# Editing a minibinder against the CheY-P phosphatase CheC

A methionine on a helix of the CheY-P phosphatase CheC lay among hydrophobic and acidic neighbours, and a 66-residue minibinder was modelled against this patch. Every structure and effect described here was predicted, and none rests on binding measurements.

Target sequence: MPPVLSESQCRHLRMIFERGAAAASLALSRWLGEDVRLSISEVEQVDLAEAAGVLGPAEALVAACAMGLSGPLGGQILLVFEDRAGLALADLLLRQPPGTAKDWGELERSAAMETTNIVGCAYLNALAAHLPGGLAKPDGGDGPGEELVPSPPTFLHEFAGSLLEFALMDQALELDRVLLVHTAFATGRRELSLDWTLLFVPDHASLRALAGAIGELESH

Starting binder: SKFDKYKSLSSDEFYDMYKIFADKLKGSNDKYKFINFEELKKKSIDEQIDYLEEKRKEYKEKVKSQ

Here is the predicted structure of the unmutated complex.
């Protein structure tokens, strides 16, 4: 399947999402009471099959938080954690010693969902703020555009081989491409490093709107 | 069941949605080899949901034992 976004546009998205990562870092630092740094290592455009393969071995447990998109962009956002890394993050956010959480209880799920809300909103706000002219209203109306406010997150705990089925299947006709936003998490108080993958899964109209709105980066 | 949200669909609508999604994923996921799509298509919506939940559990046990 040919890519809709060029490599140059994906590099531009990385720079845009870096600003979102900076905003999310400030919010997470306030929550933790210590320095937190998120950085974007790469943005890739892949198809659904490739995205499923990146989540890990089919039998590996993953935790994910999904947020629906409506308004100027439609589709889904998923923040995916390897199971042990996600529980370690939950311990950190809940001010617990490493290894405290053994399973995804109510508090651990809530921490993951709030993290996803912070990170997802920051990335979407950065996207909206840095696109020239903003995103057009889907119906072409003249009024002010809607804000990019995703739905509240929902929590999924599934084998990697089934995750996208449970997260995305009800939009099967509209979803084909995934933007993988590879995010590194680090905290200044302790050398804790986690890798997160955020999947931005735009519907067809949204992907075309992004392709029209995202400028090519100069190669200088 | 995580498929219960689809109970309001007709069996034909659910089958078409599932088949479309499975076709997009089949290159990266062996679990779709364990699904008999011809039999799935013949089932009522409640039977389709039960069948897929059973197959998910069976696949989970197969990969865990390997």
């Amino acid at each position: 399947m040919p890519p809709v976004l060029s490599e140059s546009q994906c590099r531009h998205l990385r720079m845009i999402f870096e600003r979102g990562a900076a905003a999310a870092s400030l919010a997470l630092s306030r929550w933790l009471g210590e320095d937190v740094r998120l950085s974007i290592s790469e943005v890739e455009q892949v198809d659904l099959a490739e995205a499923a393969g990146v989540l890990g071995p089919a039998e590996a447990l993953v935790a994910a938080c999904a947020m629906g998109l409506s308004g100027p962009l439609g589709g889904q956002i998923l923040l995916v954690f390897e199971d042990r890394a996600g529980l370690a993050l939950a311990d950190l956010l809940l001010r617990q010693p490493p290894g405290t959480a053994k399973d995804w209880g109510e508090l651990e799920r809530s921490a993951a969902m709030e993290t996803t809300n912070i990170v997802g909103c920051a990335y979407l706000n950065a996207l909206a703020a840095h696109l020239p002219g903003g995103l057009a209203k889907p119906d072409g109306g003249d009024g002010p555009g809607e804000e990019l406010v995703p739905s509240p997150p929902t929590f999924l705990h599934e084998f990697a081989g089934s995750l996208l089925e449970f997260a995305l299947m009800d939009q099967a006709l509209e979803l084909d491409r995934v933007l993988l936003v590879h995010t590194a998490f680090a905290t200044g108080r302790r050398e804790l490093s986690l890798d997160w993958t955020l999947l931005f899964v735009p519907d067809h109209a949204s992907l075309r709107a992004l392709a029209g709105a995202i400028g090519e980066l100069e190669s200088h | 069941s995580k498929f219960d949200k689809y109970k309001s669909l007709s069996s034909d609508e659910f089958y078409d949605m599932y088949k479309i999604f499975a076709d997009k994923l089949k290159g990266s996921n062996d679990k779709y080899k364990f699904i008999n799509f011809e039999e799935l298509k013949k089932k009522s919506i409640d039977e389709q949901i039960d069948y897929l939940e059973e197959k998910r559990k069976e696949y989970k046990e197969k990969v865990k034992s390997q």

The binder's Phe3, Tyr6, Phe14, Met17, Tyr18 and Phe21 surrounded that methionine, Met169, while its Tyr18, Lys31 and Tyr32 made polar contacts with target Glu165. Each mutant was compared with the template, the best design up to that point.

## I20M and F21Y

Combining I20M with F21Y caused a large predicted loss. In the template's first helix, Ile20 touched target Ala172 and Leu173, and Phe21 lay against Leu164, Glu165, Leu168, Met169 and Ala172. The mutant could not be placed reliably. A hydroxyl may have suited this mostly nonpolar site poorly, but neither edit was isolated.

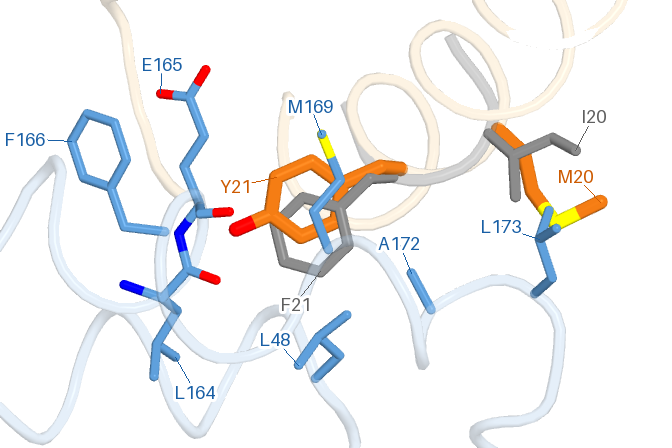
F21Y and I20M near target Leu164, Met169 and Leu173, with old side chains gray, new ones orange and target residues blue. Here and below, any dashes link polar atoms that lie close in one sampled model; some don't hold up in repeat predictions, and the text doesn't count them.

## F14S and Y18N

F14S with Y18N also gave a large predicted loss. Both original rings had rested on target Met169, and Tyr18 had hydrogen-bonded to Glu165. No dependable complex emerged, though small polar replacements would plausibly leave the methionine less covered.

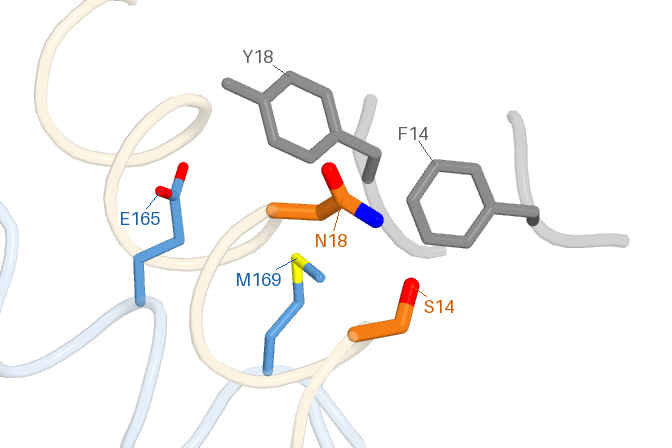
Y18N and F14S beside target Glu165 and Met169.

## F21Y and L25F

A predicted loss followed F21Y and L25F. Binder Leu25 had touched target Leu48, one helical turn from Phe21. The mutant's placement was uncertain. Both mutants carrying Tyr21 had now lost ground, which cast suspicion on the hydroxyl without proving it responsible.

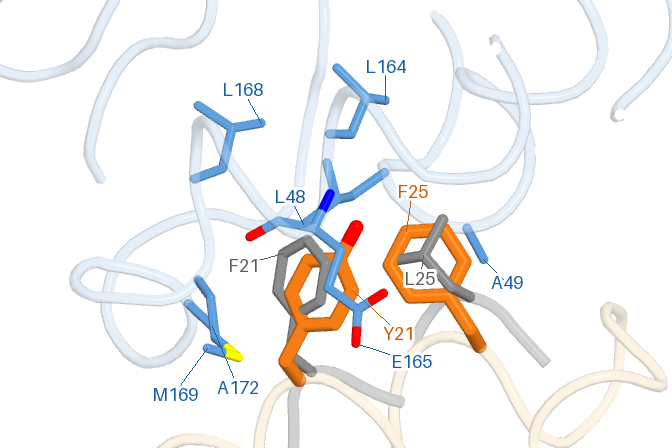
F21Y and L25F near target Leu48, Leu168 and Met169.

## L25M and R56A

L25M paired with R56A produced a predicted loss. Arg56, in the binder's fourth helix, had formed a salt bridge with target Glu158 and leaned on Phe166. Alanine cannot form that bridge, but without a trustworthy model, the change beside target Leu48 could equally have mattered.

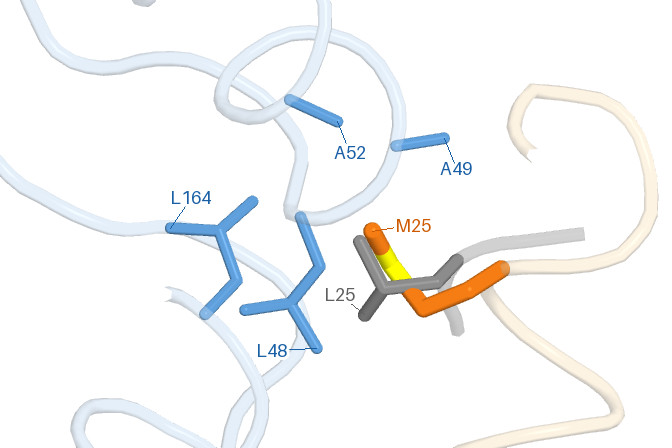
L25M among target Leu48, Ala49, Ala52 and Leu164.

## Y6L and K60R

Y6L and K60R left the prediction essentially unchanged. In the binder's opening loop, Leu6 still touched target Asp170 but gave up tyrosine's Met169 contact and its hydrogen bond to the Asp170 backbone. Arg60 retained lysine's contact with target Phe159 and added a bond to the Glu59 backbone, while binder Lys5 gained a salt bridge to Asp170. These changes may have cancelled, and the template stayed.

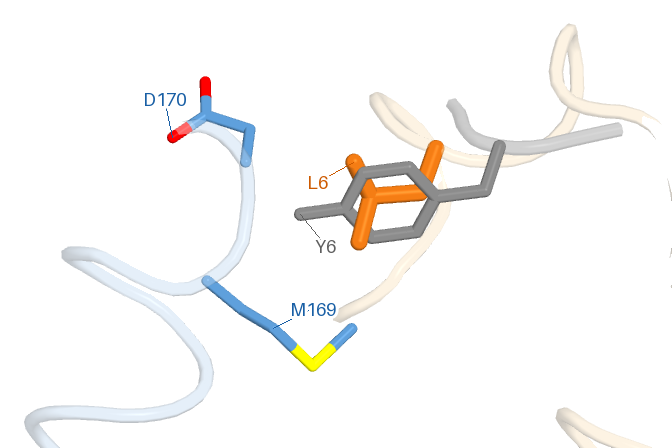
Y6L beside target Met169 and Asp170.

## I20Q and R56K

The I20Q and R56K mutant showed a predicted loss, and its binding geometry was unresolved. Glutamine brought polarity to a position facing target Ala172 and Leu173. Lysine preserved the charge opposite target Glu158 but lacked arginine's flat guanidinium group. Either change could have been costly.

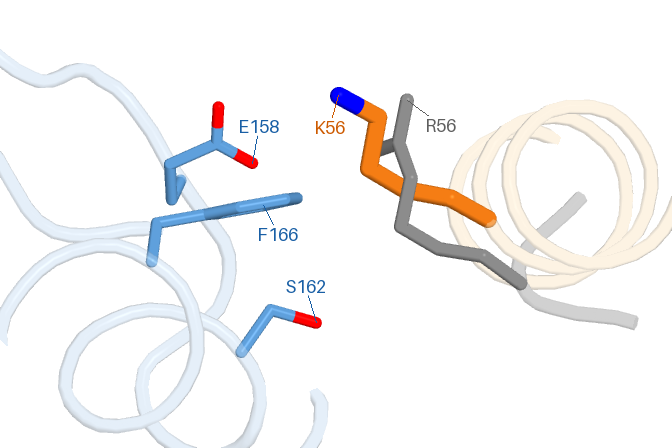
R56K near target Glu158, Ser162 and Phe166.

## Y6K and I20V

Y6K with I20V led to a predicted loss. The edits removed a ring from beside target Met169 and Asp170 and shortened the side chain facing Ala172 and Leu173. Reduced packing was a possible cause, although no reliable structure supported it.

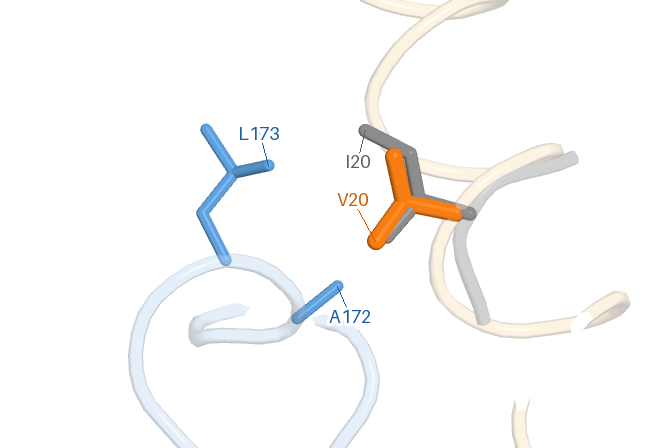
I20V beside target Ala172 and Leu173.

## N29Y and K31F

N29Y and K31F brought a predicted gain, and both entered the template. The binder's loop residue Asn29 had reached only target Gly161. Tyr29 spread across Ala58, Glu59, Phe159, Gly161 and Ser162, hydrogen-bonding to the serine. In the second helix, Phe31 merely grazed target Glu165, surrendering lysine's salt bridge there and its bond to Ser162. Binder Arg56 switched its salt bridge from Glu158 to Glu165. The tyrosine's broad footprint offered one explanation, but the credit belonged to the pair.

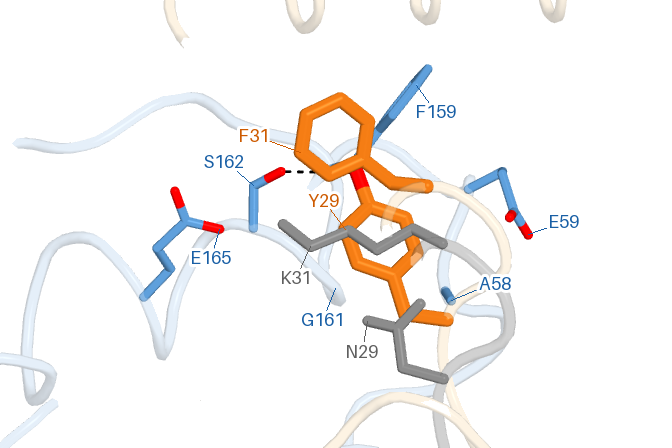
N29Y and K31F near target Glu59, Phe159, Ser162 and Glu165.

## Y6F and Y29I

Y6F plus Y29I resulted in a predicted loss. Phe6 kept the packing on target Met169 and Asp170 but lost the hydrogen bond. Ile29 reached only target Ala52 and Gly161. Since the Leu6 mutant had tolerated losing that same bond, the smaller footprint at position 29 seemed the likelier cause.

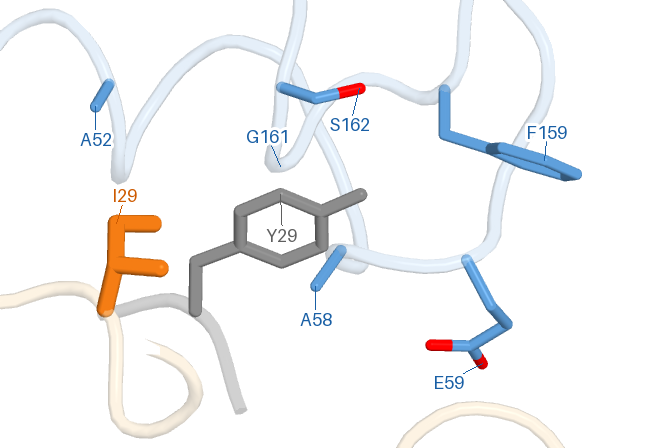
Y29I near target Ala52, Phe159, Gly161 and Ser162.

## K5V and S28I

A large predicted loss accompanied K5V and S28I. Binder Lys5 had only brushed target Phe166 and Asp170, and valine made no lasting contact. Ile28 exchanged serine's hydrogen bond to the target Ala49 backbone for packing on Ala49 and Ala52. Neighbouring Tyr29 lost target Phe159, suggesting that the added bulk disturbed the loop.

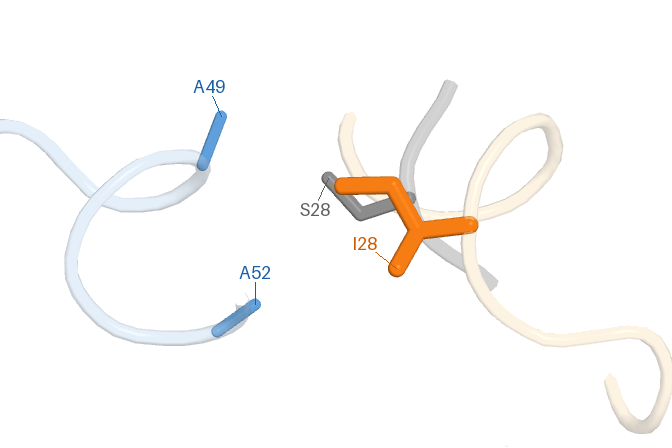
S28I beside target Ala49 and Ala52.

## K60E

K60E alone gave a predicted loss. In this template, Lys60 formed a salt bridge with target Glu158. Glutamate still touched Phe159 but lost the bridge, and its charge probably suited this acidic edge poorly. Binder Tyr29 also lost its Glu59 and Phe159 contacts and its bond to Ser162.

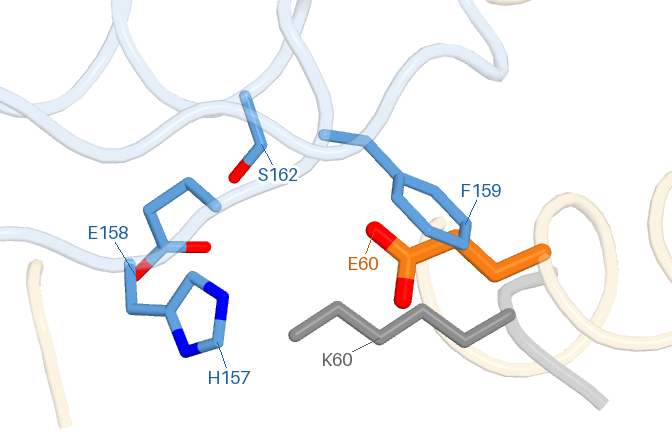
K60E near target Glu158 and Phe159.

## K2F

K2F yielded a predicted gain and was carried forward. Both lysine and phenylalanine lay against target Leu156 and Phe166, so the ring probably matched these nonpolar partners better. Binder Lys60 also acquired a hydrogen bond to the backbone of target His157.

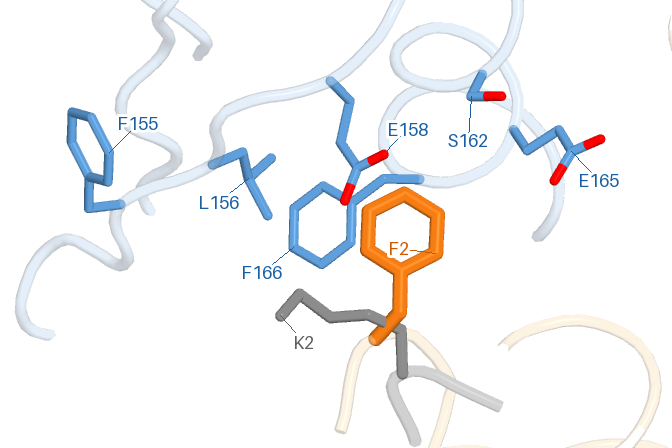
K2F near target Leu156, Glu158 and Phe166.

## F14L and Y59E

Together, F14L and Y59E incurred a large predicted loss. Leu14 scarcely reached target Met169, which phenylalanine had covered. At binder position 59, glutamate kept the contact with target Phe159 but lost tyrosine's packing and hydrogen bond with the target's own Glu59. Thinner packing and charge repulsion may both have contributed.

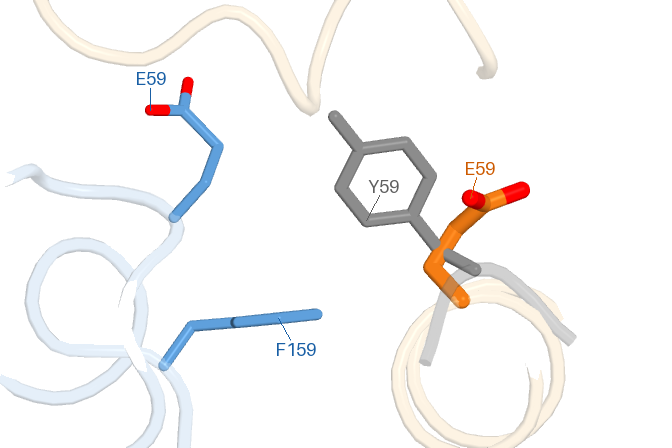
Binder edit Y59E beside target Glu59 and Phe159.

## F2P and F3Y

F2P with F3Y delivered a predicted gain, making this mutant the template. Pro2 kept target Phe166 but released Leu156. Tyr3 stayed on target Met169 and hydrogen-bonded to Glu165, which Phe3 had simply touched. The new bond or a stiffer loop could have explained the result.

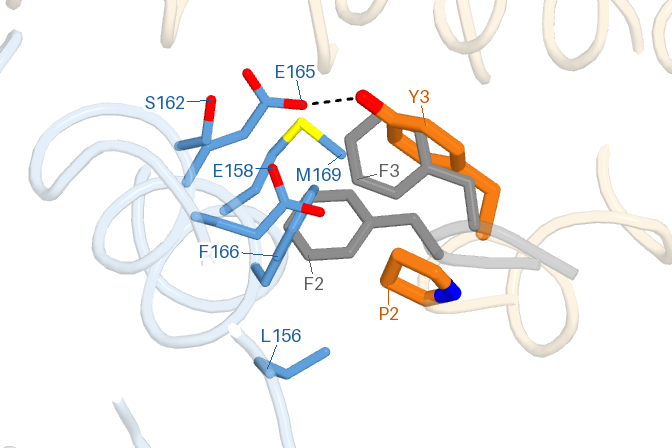
F3Y and F2P near target Glu165, Phe166 and Met169.

## Y18M and I20M

Y18M and I20M were predicted to be about neutral and were not kept. Met18 maintained packing on target Met169 without tyrosine's bond to Glu165, while Met20 made fainter contact than isoleucine with target Leu173. Binder Lys5 lost its bridge to Asp170. Nonpolar coverage may therefore have mattered more than the hydroxyl at position 18.

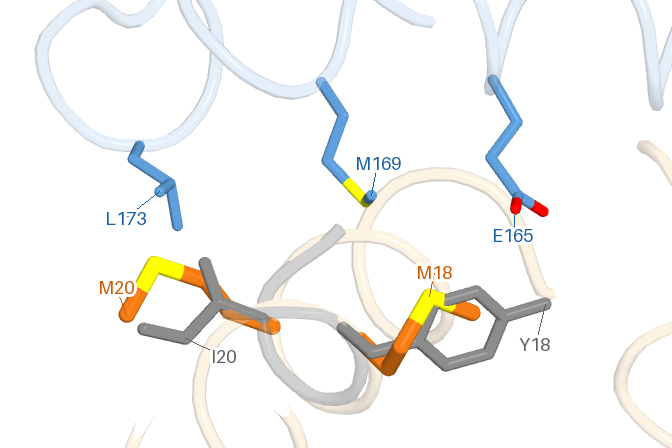
Y18M and I20M near target Glu165, Met169 and Leu173.

## F31V

The single edit F31V caused a large predicted loss. Phe31 had only skimmed target Glu59 and Glu165, and valine held no stable contact, so direct interactions explained little. Binder Tyr29, however, left target Glu59 and Phe159 and bonded to the Ala52 backbone, while Tyr18 lost its bond to Glu165. The ring may have braced its neighbours.

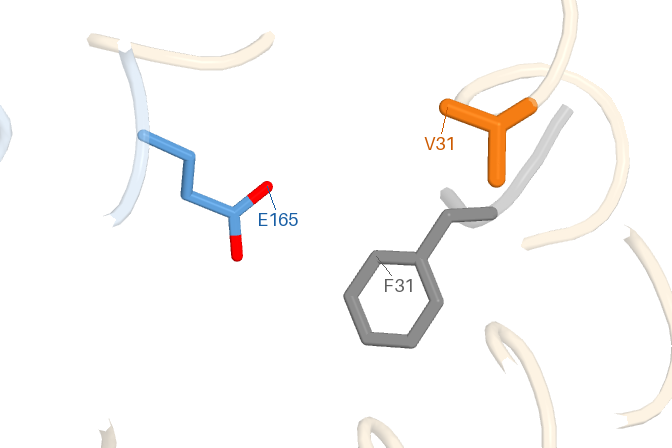
F31V beside target Glu165.

## The design carrying K2P, F3Y, N29Y and K31F

The best design combined K2P (by way of K2F), F3Y, N29Y and K31F. It showed a large predicted gain over the start, with a confidently modelled interface.

Final binder: SPYDKYKSLSSDEFYDMYKIFADKLKGSYDFYKFINFEELKKKSIDEQIDYLEEKRKEYKEKVKSQ

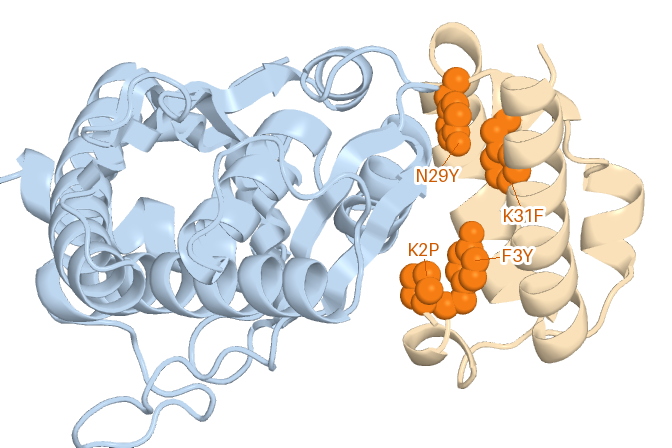
The final complex, with the target pale blue, the binder pale orange and side chains differing from the start as orange spheres.

The predictions favored a nonpolar enclosure for target Met169, built from binder Tyr3, Tyr6, Phe14, Met17, Phe21 and tyrosine or methionine at position 18, with hydroxyls from Tyr3 and Tyr32 reaching target Glu165. They also favored tyrosine at binder position 29 across target Phe159, Gly161 and Ser162, phenylalanine at 31, and a nonpolar residue at 2 against target Phe166. The fourth helix contributed Arg56, Tyr59 and Lys60, the last paired with target Glu158.

The clearest edits to avoid were a negative charge at binder position 60 and shrinking 31 to valine. Paired edits also argued, less certainly, against smaller residues at 14, tyrosine at 21, isoleucine at 28 or 29, replacing Arg56, and glutamate at 59.